Mutational analysis of a minibinder against a Biomphalaria Ras-associating domain-containing protein

The target is a Ras-associating domain-containing protein from Biomphalaria, possibly a single domain of it: MADISRAEASKDGHIAARIIYPNGSQLKKQLPLVDRDGDDMTYGEIKKNLLAEQEPGLDPKSYYLVLIEENNCIMPDDAYIVDSLQQLLLKTPPTFTFQRK

The starting minibinder is: QLNLARFLALSEAEQLEFLLRLSAADFKIFRNFVPSLQARWVAAFNSDLSASEKDRIKKRYNRAYRVYKRALRRRRAAAQ

All structures and binding outcomes described here come from computation, not from experimental measurement.

The first mutant is R31T/P35H/W41I, all in binder helix 3. Originally, R31 forms a salt bridge with target D3, P35 grazes target D83, and W41 rests on target P76, D78 and A79. Predicted binding is greatly reduced, so the starting design remains the incumbent, the best so far. No reliable complex emerges; losing the broad indole ring is one plausible cause.

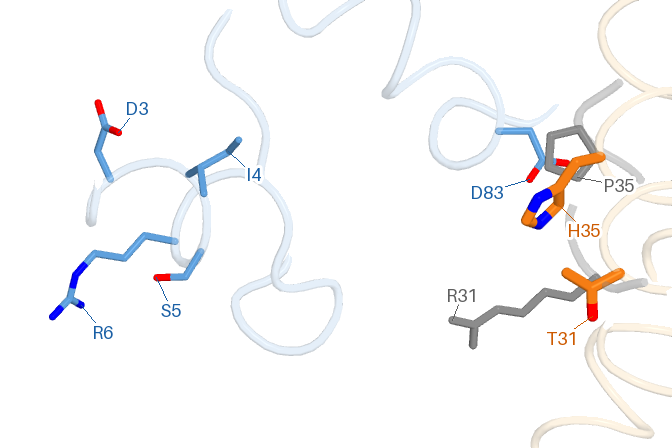
P35H and R31T near target D3, R6 and D83, with old side chains gray, new ones orange and target residues blue. Only one of the repeated predictions is pictured each time, with dashes for its possible hydrogen bonds; the discussion ignores those that don't recur across predictions.

In V34P/Q38M/K69R, the original V34 brushes target D83 and K69 pairs with target D40. Binder Q38 lies against target A79, Y80 and D83, hydrogen bonding to S84 and the Y80 backbone. Predicted binding is reduced. Methionine keeps the packing without those bonds, while arginine retains the salt bridge but approaches the positive target R6. Either could contribute, as could proline straining the helix.

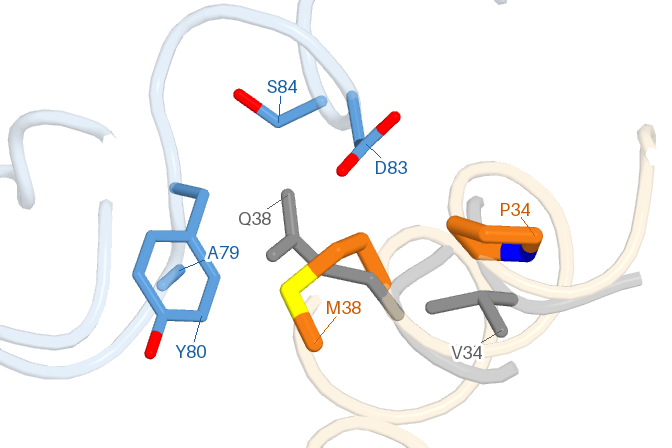
Q38M and V34P beside target A79, Y80, D83 and S84.

Q38N/A39V/Y61I shortens the same glutamine and replaces A39, which has no lasting contact, and Y61, which skims target Y80. The result is sharply reduced predicted binding, with no dependable placement. Asparagine may be too short to reach the glutamine's partners.

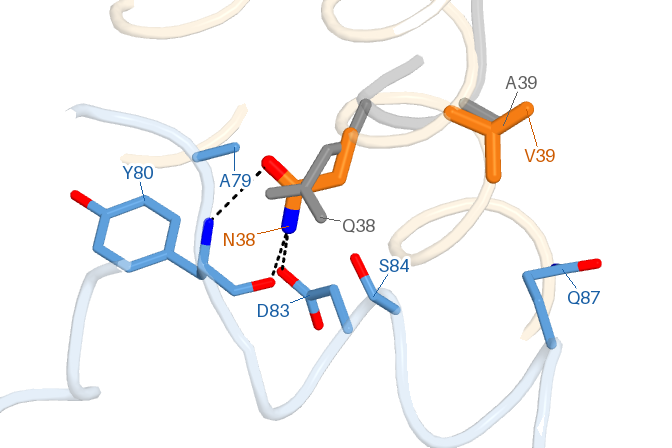
Q38N and A39V with target A79, Y80, D83, S84 and Q87.

K58L/Y61F/R76K alters binder helix 4, where K58 forms a salt bridge with target D78, Y61 borders target Y80, and R76 has no stable partner. Predicted binding is greatly reduced. The complex is too uncertain to interpret, although leucine cannot pair with an acid and phenylalanine lacks tyrosine's hydroxyl.

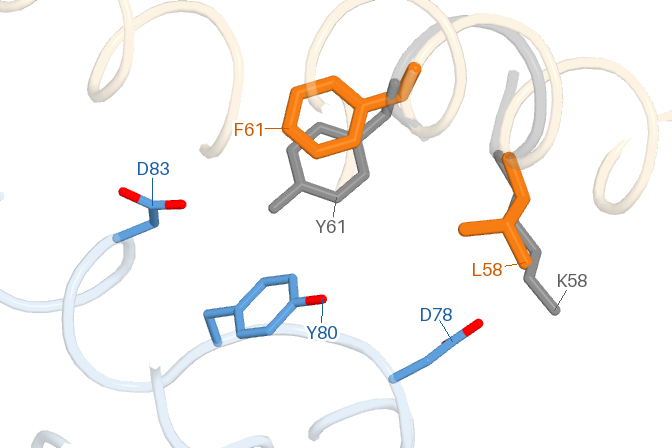
K58L and Y61F overlaid on the incumbent's pose, near target D78, Y80 and D83.

P35D/W41K/Y65W changes the proline near target D83, the tryptophan over target P76, and Y65, which hydrogen bonds to target D40 and leans on target Y80. This mutant has much reduced predicted binding and no settled position. An acid near target D83 and a lysine replacing an aromatic face are both possible liabilities.

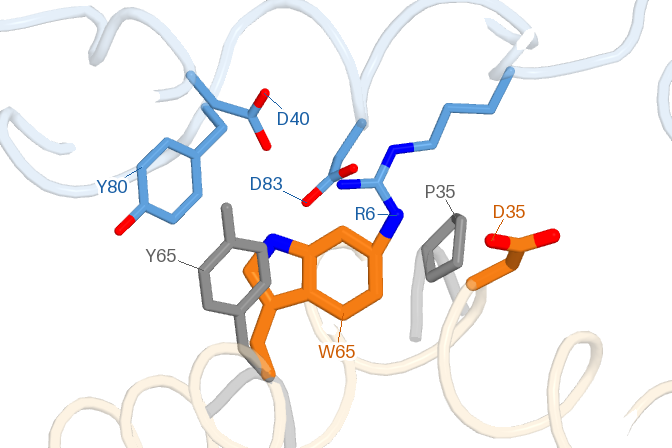
Y65W and P35D with target R6, D40, Y80 and D83.

Q38L/F45M/Y65E replaces two hydrogen-bonding residues along with F45, which covers target Y64, I74 and P76. Predicted binding is strongly reduced, and the docking is unreliable. Leucine cannot reproduce the glutamine's bonds, and glutamate might repel target D40.

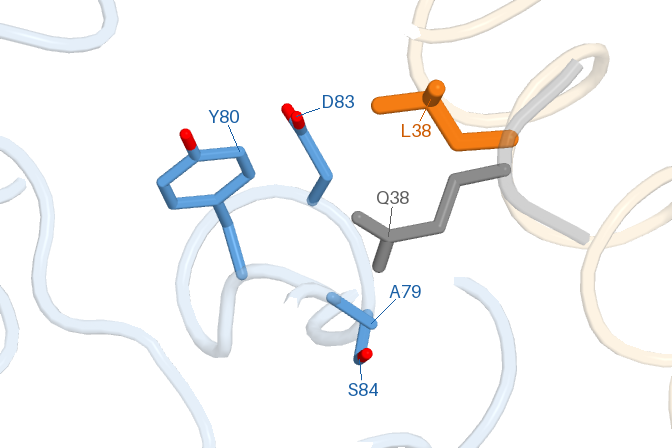
Q38L superimposed on the incumbent's pose, with target A79, Y80, D83 and S84.

P35R/N46L/R76W combines two peripheral positions with N46, which sits against target C73 and I74 and hydrogen bonds to the latter's backbone. Predicted binding is reduced by a wide margin. No trustworthy contacts can be assigned, but leucine's inability to make that bond offers a reasonable explanation.

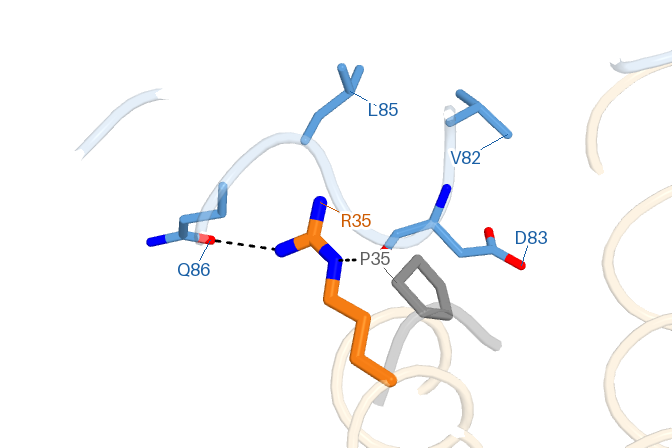
P35R beside target V82, D83, L85 and Q86.

R31Q/Q38L/F45L alters the binder's partner for target D3, its amide at target Y80 and S84, and its ring on target I74 and P76. A large reduction in predicted binding follows, leaving the arrangement unresolved. The leucines may be poor substitutes for the amide and ring, though their effects cannot be separated.

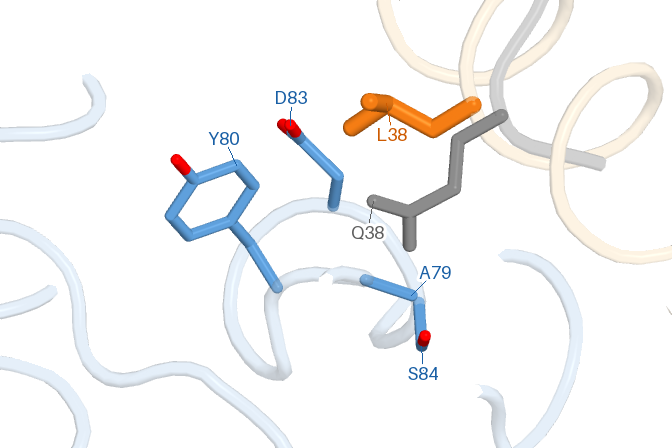
Q38L laid over the incumbent's pose, near target A79, Y80, D83 and S84.

A24D/R31H/W41Y changes the noncontacting A24, the arginine paired with target D3, and the tryptophan on target P76, D78 and A79. Predicted binding is essentially unchanged. H31 only grazes target D3 and R6, while Y41 preserves the packing and adds a hydrogen bond to target D78. Either the lost salt bridge matters little or the gains offset it.

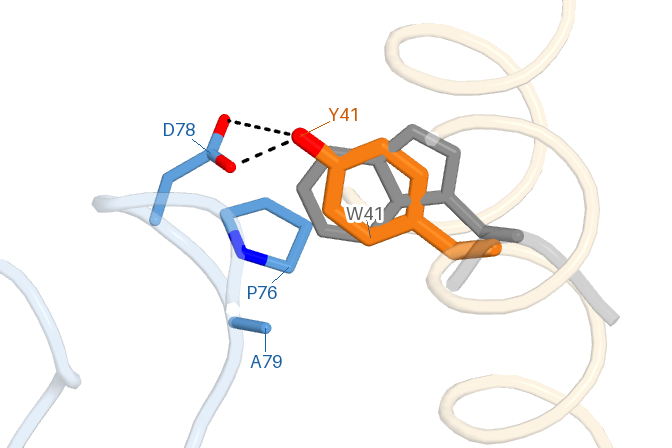
W41Y against target P76, D78 and A79.

R31Y/K58E/K69R substitutes the residues that form salt bridges with target D3, D78 and D40, respectively. Predicted binding is heavily reduced. No clear binding mode is found; repulsion between the new glutamate and target D78 is a likely contributor.

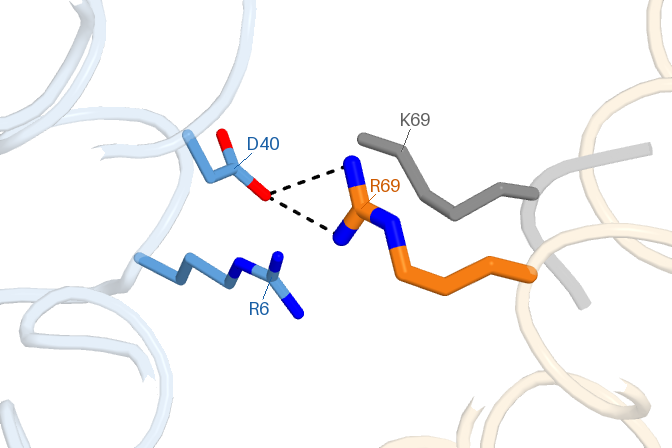
K69R near target R6 and D40.

K58F/Y61N/R76F replaces the lysine paired with target D78, the tyrosine bordering target Y80, and the unengaged arginine. Here predicted binding is greatly reduced, with no credible complex. Placing a nonpolar ring by the acid while removing the tyrosine ring may mismatch this surface.

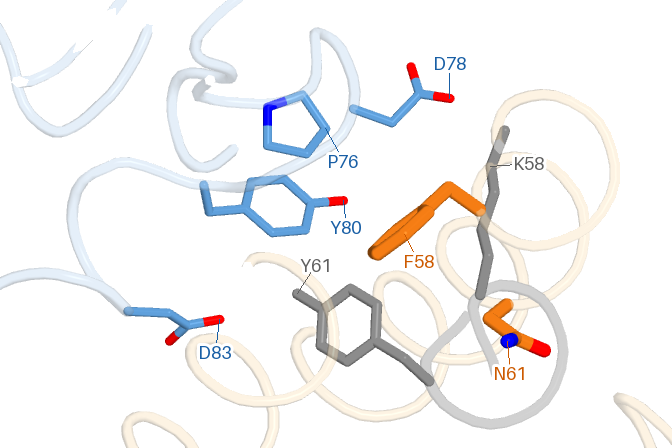
K58F and Y61N with target P76, D78, Y80 and D83.

F45L/K58M/R76S changes that lysine and arginine together with the phenylalanine over target Y64, I74 and P76. Predicted binding is sharply reduced and the geometry uncertain. Less aromatic packing and a missing charge could both matter. The starting design is still the incumbent.

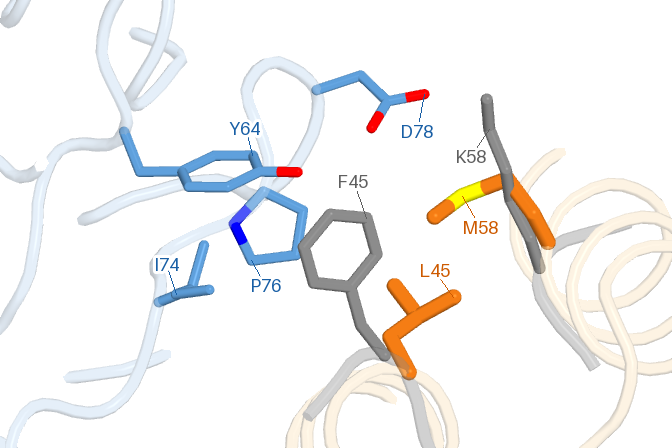
F45L and K58M overlaid on the incumbent's pose, with target Y64, I74, P76 and D78.

R31Q/W41Y/Y65H revisits the arginine at target D3, the tryptophan over target P76, D78 and A79, and the tyrosine at target D40 and Y80. Predicted binding is greatly improved, and this mutant becomes the incumbent. Y41 lies on target P76 and D78, hydrogen bonding to the latter, H65 rests on target Y80, and Q31 brushes target R6. Binder K58 loses its salt bridge. Since W41Y also appeared in the neutral mutant, its new bond probably does not explain the gain alone.

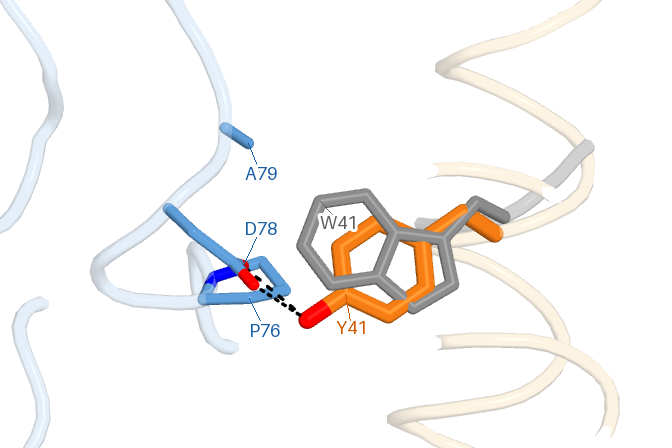
W41Y with target P76, D78 and A79.

On this background, V34Y/H65N/K69Y replaces the valine near target D83, the histidine on target Y80, and the lysine paired with target D40. Predicted binding is strongly reduced. N65 still meets target Y80, and Y69 contacts target Y80 and D40, hydrogen bonding to the acid. That neutral bond may be a poor exchange for a salt bridge.

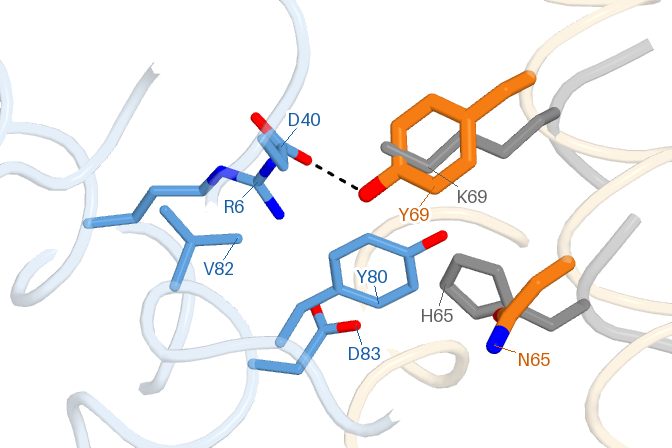
K69Y and H65N near target R6, D40, Y80 and D83.

Q38F/Y41N/Y61A changes the glutamine bonded to target Y80 and S84, the tyrosine bonded to target D78, and Y61, which lightly contacts target D78, A79 and Y80. The outcome is greatly reduced predicted binding. F38 packs without hydrogen bonds, N41 makes only glancing contact, and A61 disengages. The binder shifts: N62 loses a hydrogen bond to target D78, while K58 regains its salt bridge and H65 bonds to target D40. These gains apparently cannot compensate.

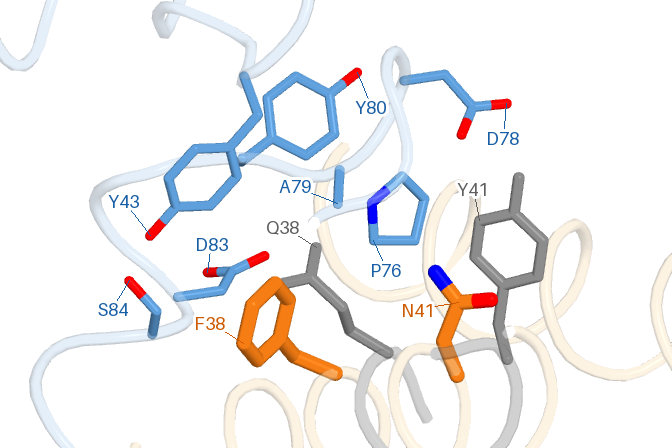
Q38F and Y41N among target Y43, P76, D78, A79, D83 and S84.

K28R/F45M/Y61F involves the noncontacting K28, the ring on target Y64, I74 and P76, and the tyrosine beside target D78 to Y80. Predicted binding is reduced. M45 retains only target P76, suggesting that a flexible chain covers this patch less well than a ring, although F61 also loses light contacts.

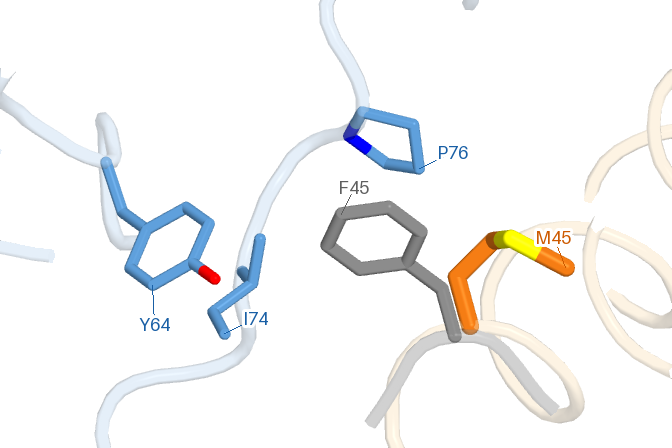
F45M against target Y64, I74 and P76.

V34L/Q38R/K58Y replaces the hydrogen-bonding glutamine and residues that skim target D83 and D78. Predicted binding is much reduced, and the binder cannot be placed with confidence. Arginine may be too long for the glutamine's site, despite the nearby acid.

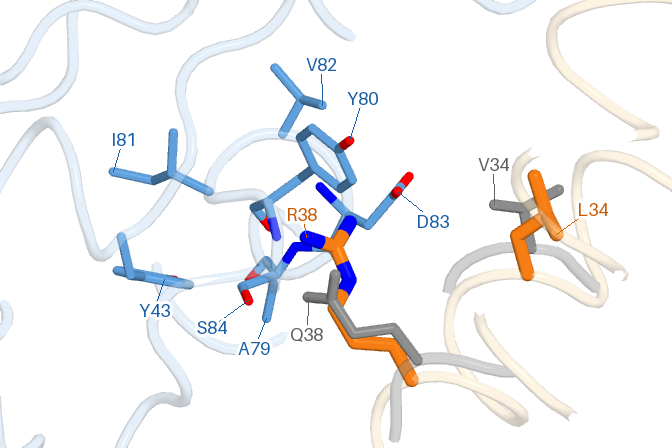
Q38R and V34L superimposed on the incumbent's pose, near target A79, Y80, D83 and S84.

V34I/Y41F/F45N alters the valine by target D83 and both rings on target P76. Predicted binding is greatly reduced. Without a dependable complex the cause is uncertain, but F41 lacks the hydroxyl for target D78, and N45 offers little nonpolar surface.

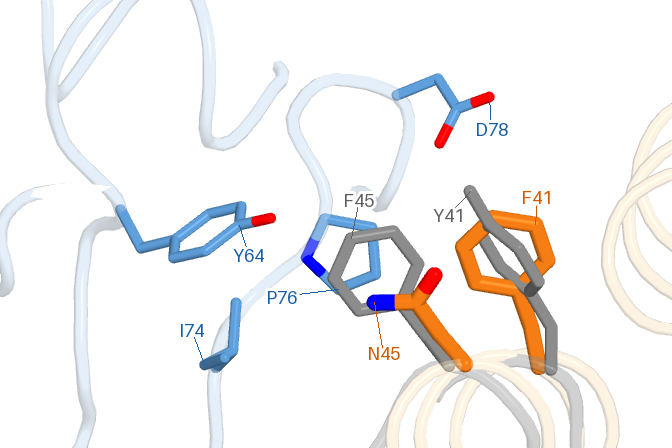
F45N and Y41F laid over the incumbent's pose, with target Y64, I74, P76 and D78.

K28E/N32Q/V42I changes two residues without persistent contacts and the valine on target P76. Predicted binding is greatly improved, and all three mutations are kept. I42 stays on target P76, Q32 grazes target R6 and Q86, and E28 remains unengaged. Binder Q38 trades packing on target Y80 for a bond to the target S84 backbone, while Y61 settles onto target A79 and bonds to the target Y80 backbone. The larger isoleucine may adjust how the helices sit, but no mutant isolates it.

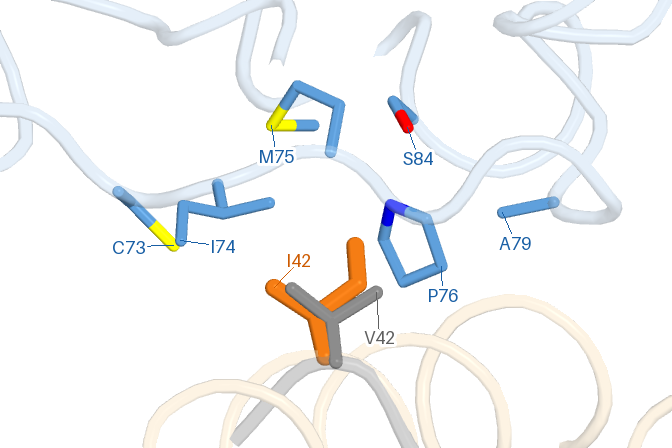
V42I among target C73, I74, M75, P76, A79 and S84.

This mutant is the best design overall, carrying K28E/R31Q/N32Q/W41Y/V42I/Y65H, with a confidently modelled interface and greatly improved predicted binding over the start. Its sequence is: QLNLARFLALSEAEQLEFLLRLSAADFEIFQQFVPSLQARYIAAFNSDLSASEKDRIKKRYNRAHRVYKRALRRRRAAAQ

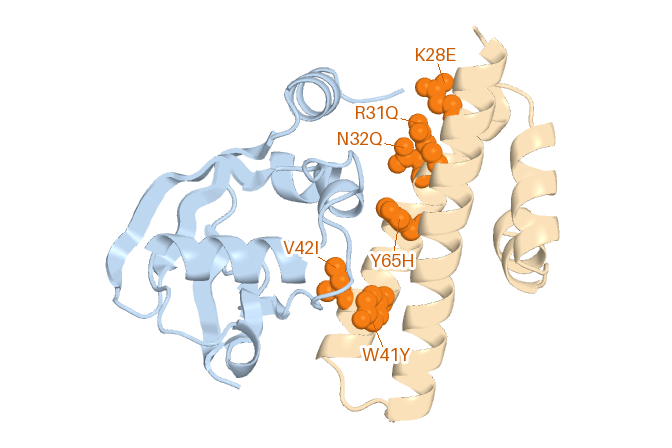
The final complex, with the target pale blue, the binder pale orange and side chains that differ from the start as orange spheres.

The predictions favor a binder whose helix 3 surrounds target P76 with nonpolar surface: tyrosine at 41, which also hydrogen bonds to target D78, isoleucine at 42, and phenylalanine at 45, which extends to target I74. Amides flank this patch, with Q38 bonding to target S84 and the Y80 backbone, and N46 to the target I74 backbone. On helix 4, they favor polar rings against target Y80 and partners for the surrounding acids. In the final model, Y61 bonds to target D83, H65 to target D40 and D83, and N62 to target D78, while K69 forms a salt bridge with target D40. The starting salt bridges from binder positions 31 and 58 appear dispensable, although every mutant replacing K58 fares much worse.

Because mutations always come in groups, the cautions for individual positions are inferences. The predictions disfavor replacing the amides at 38 and 46, removing the rings at 41 and 45, giving up tyrosine at 61 or lysine at 69, and placing acidic side chains opposite target D40, D78 or D83.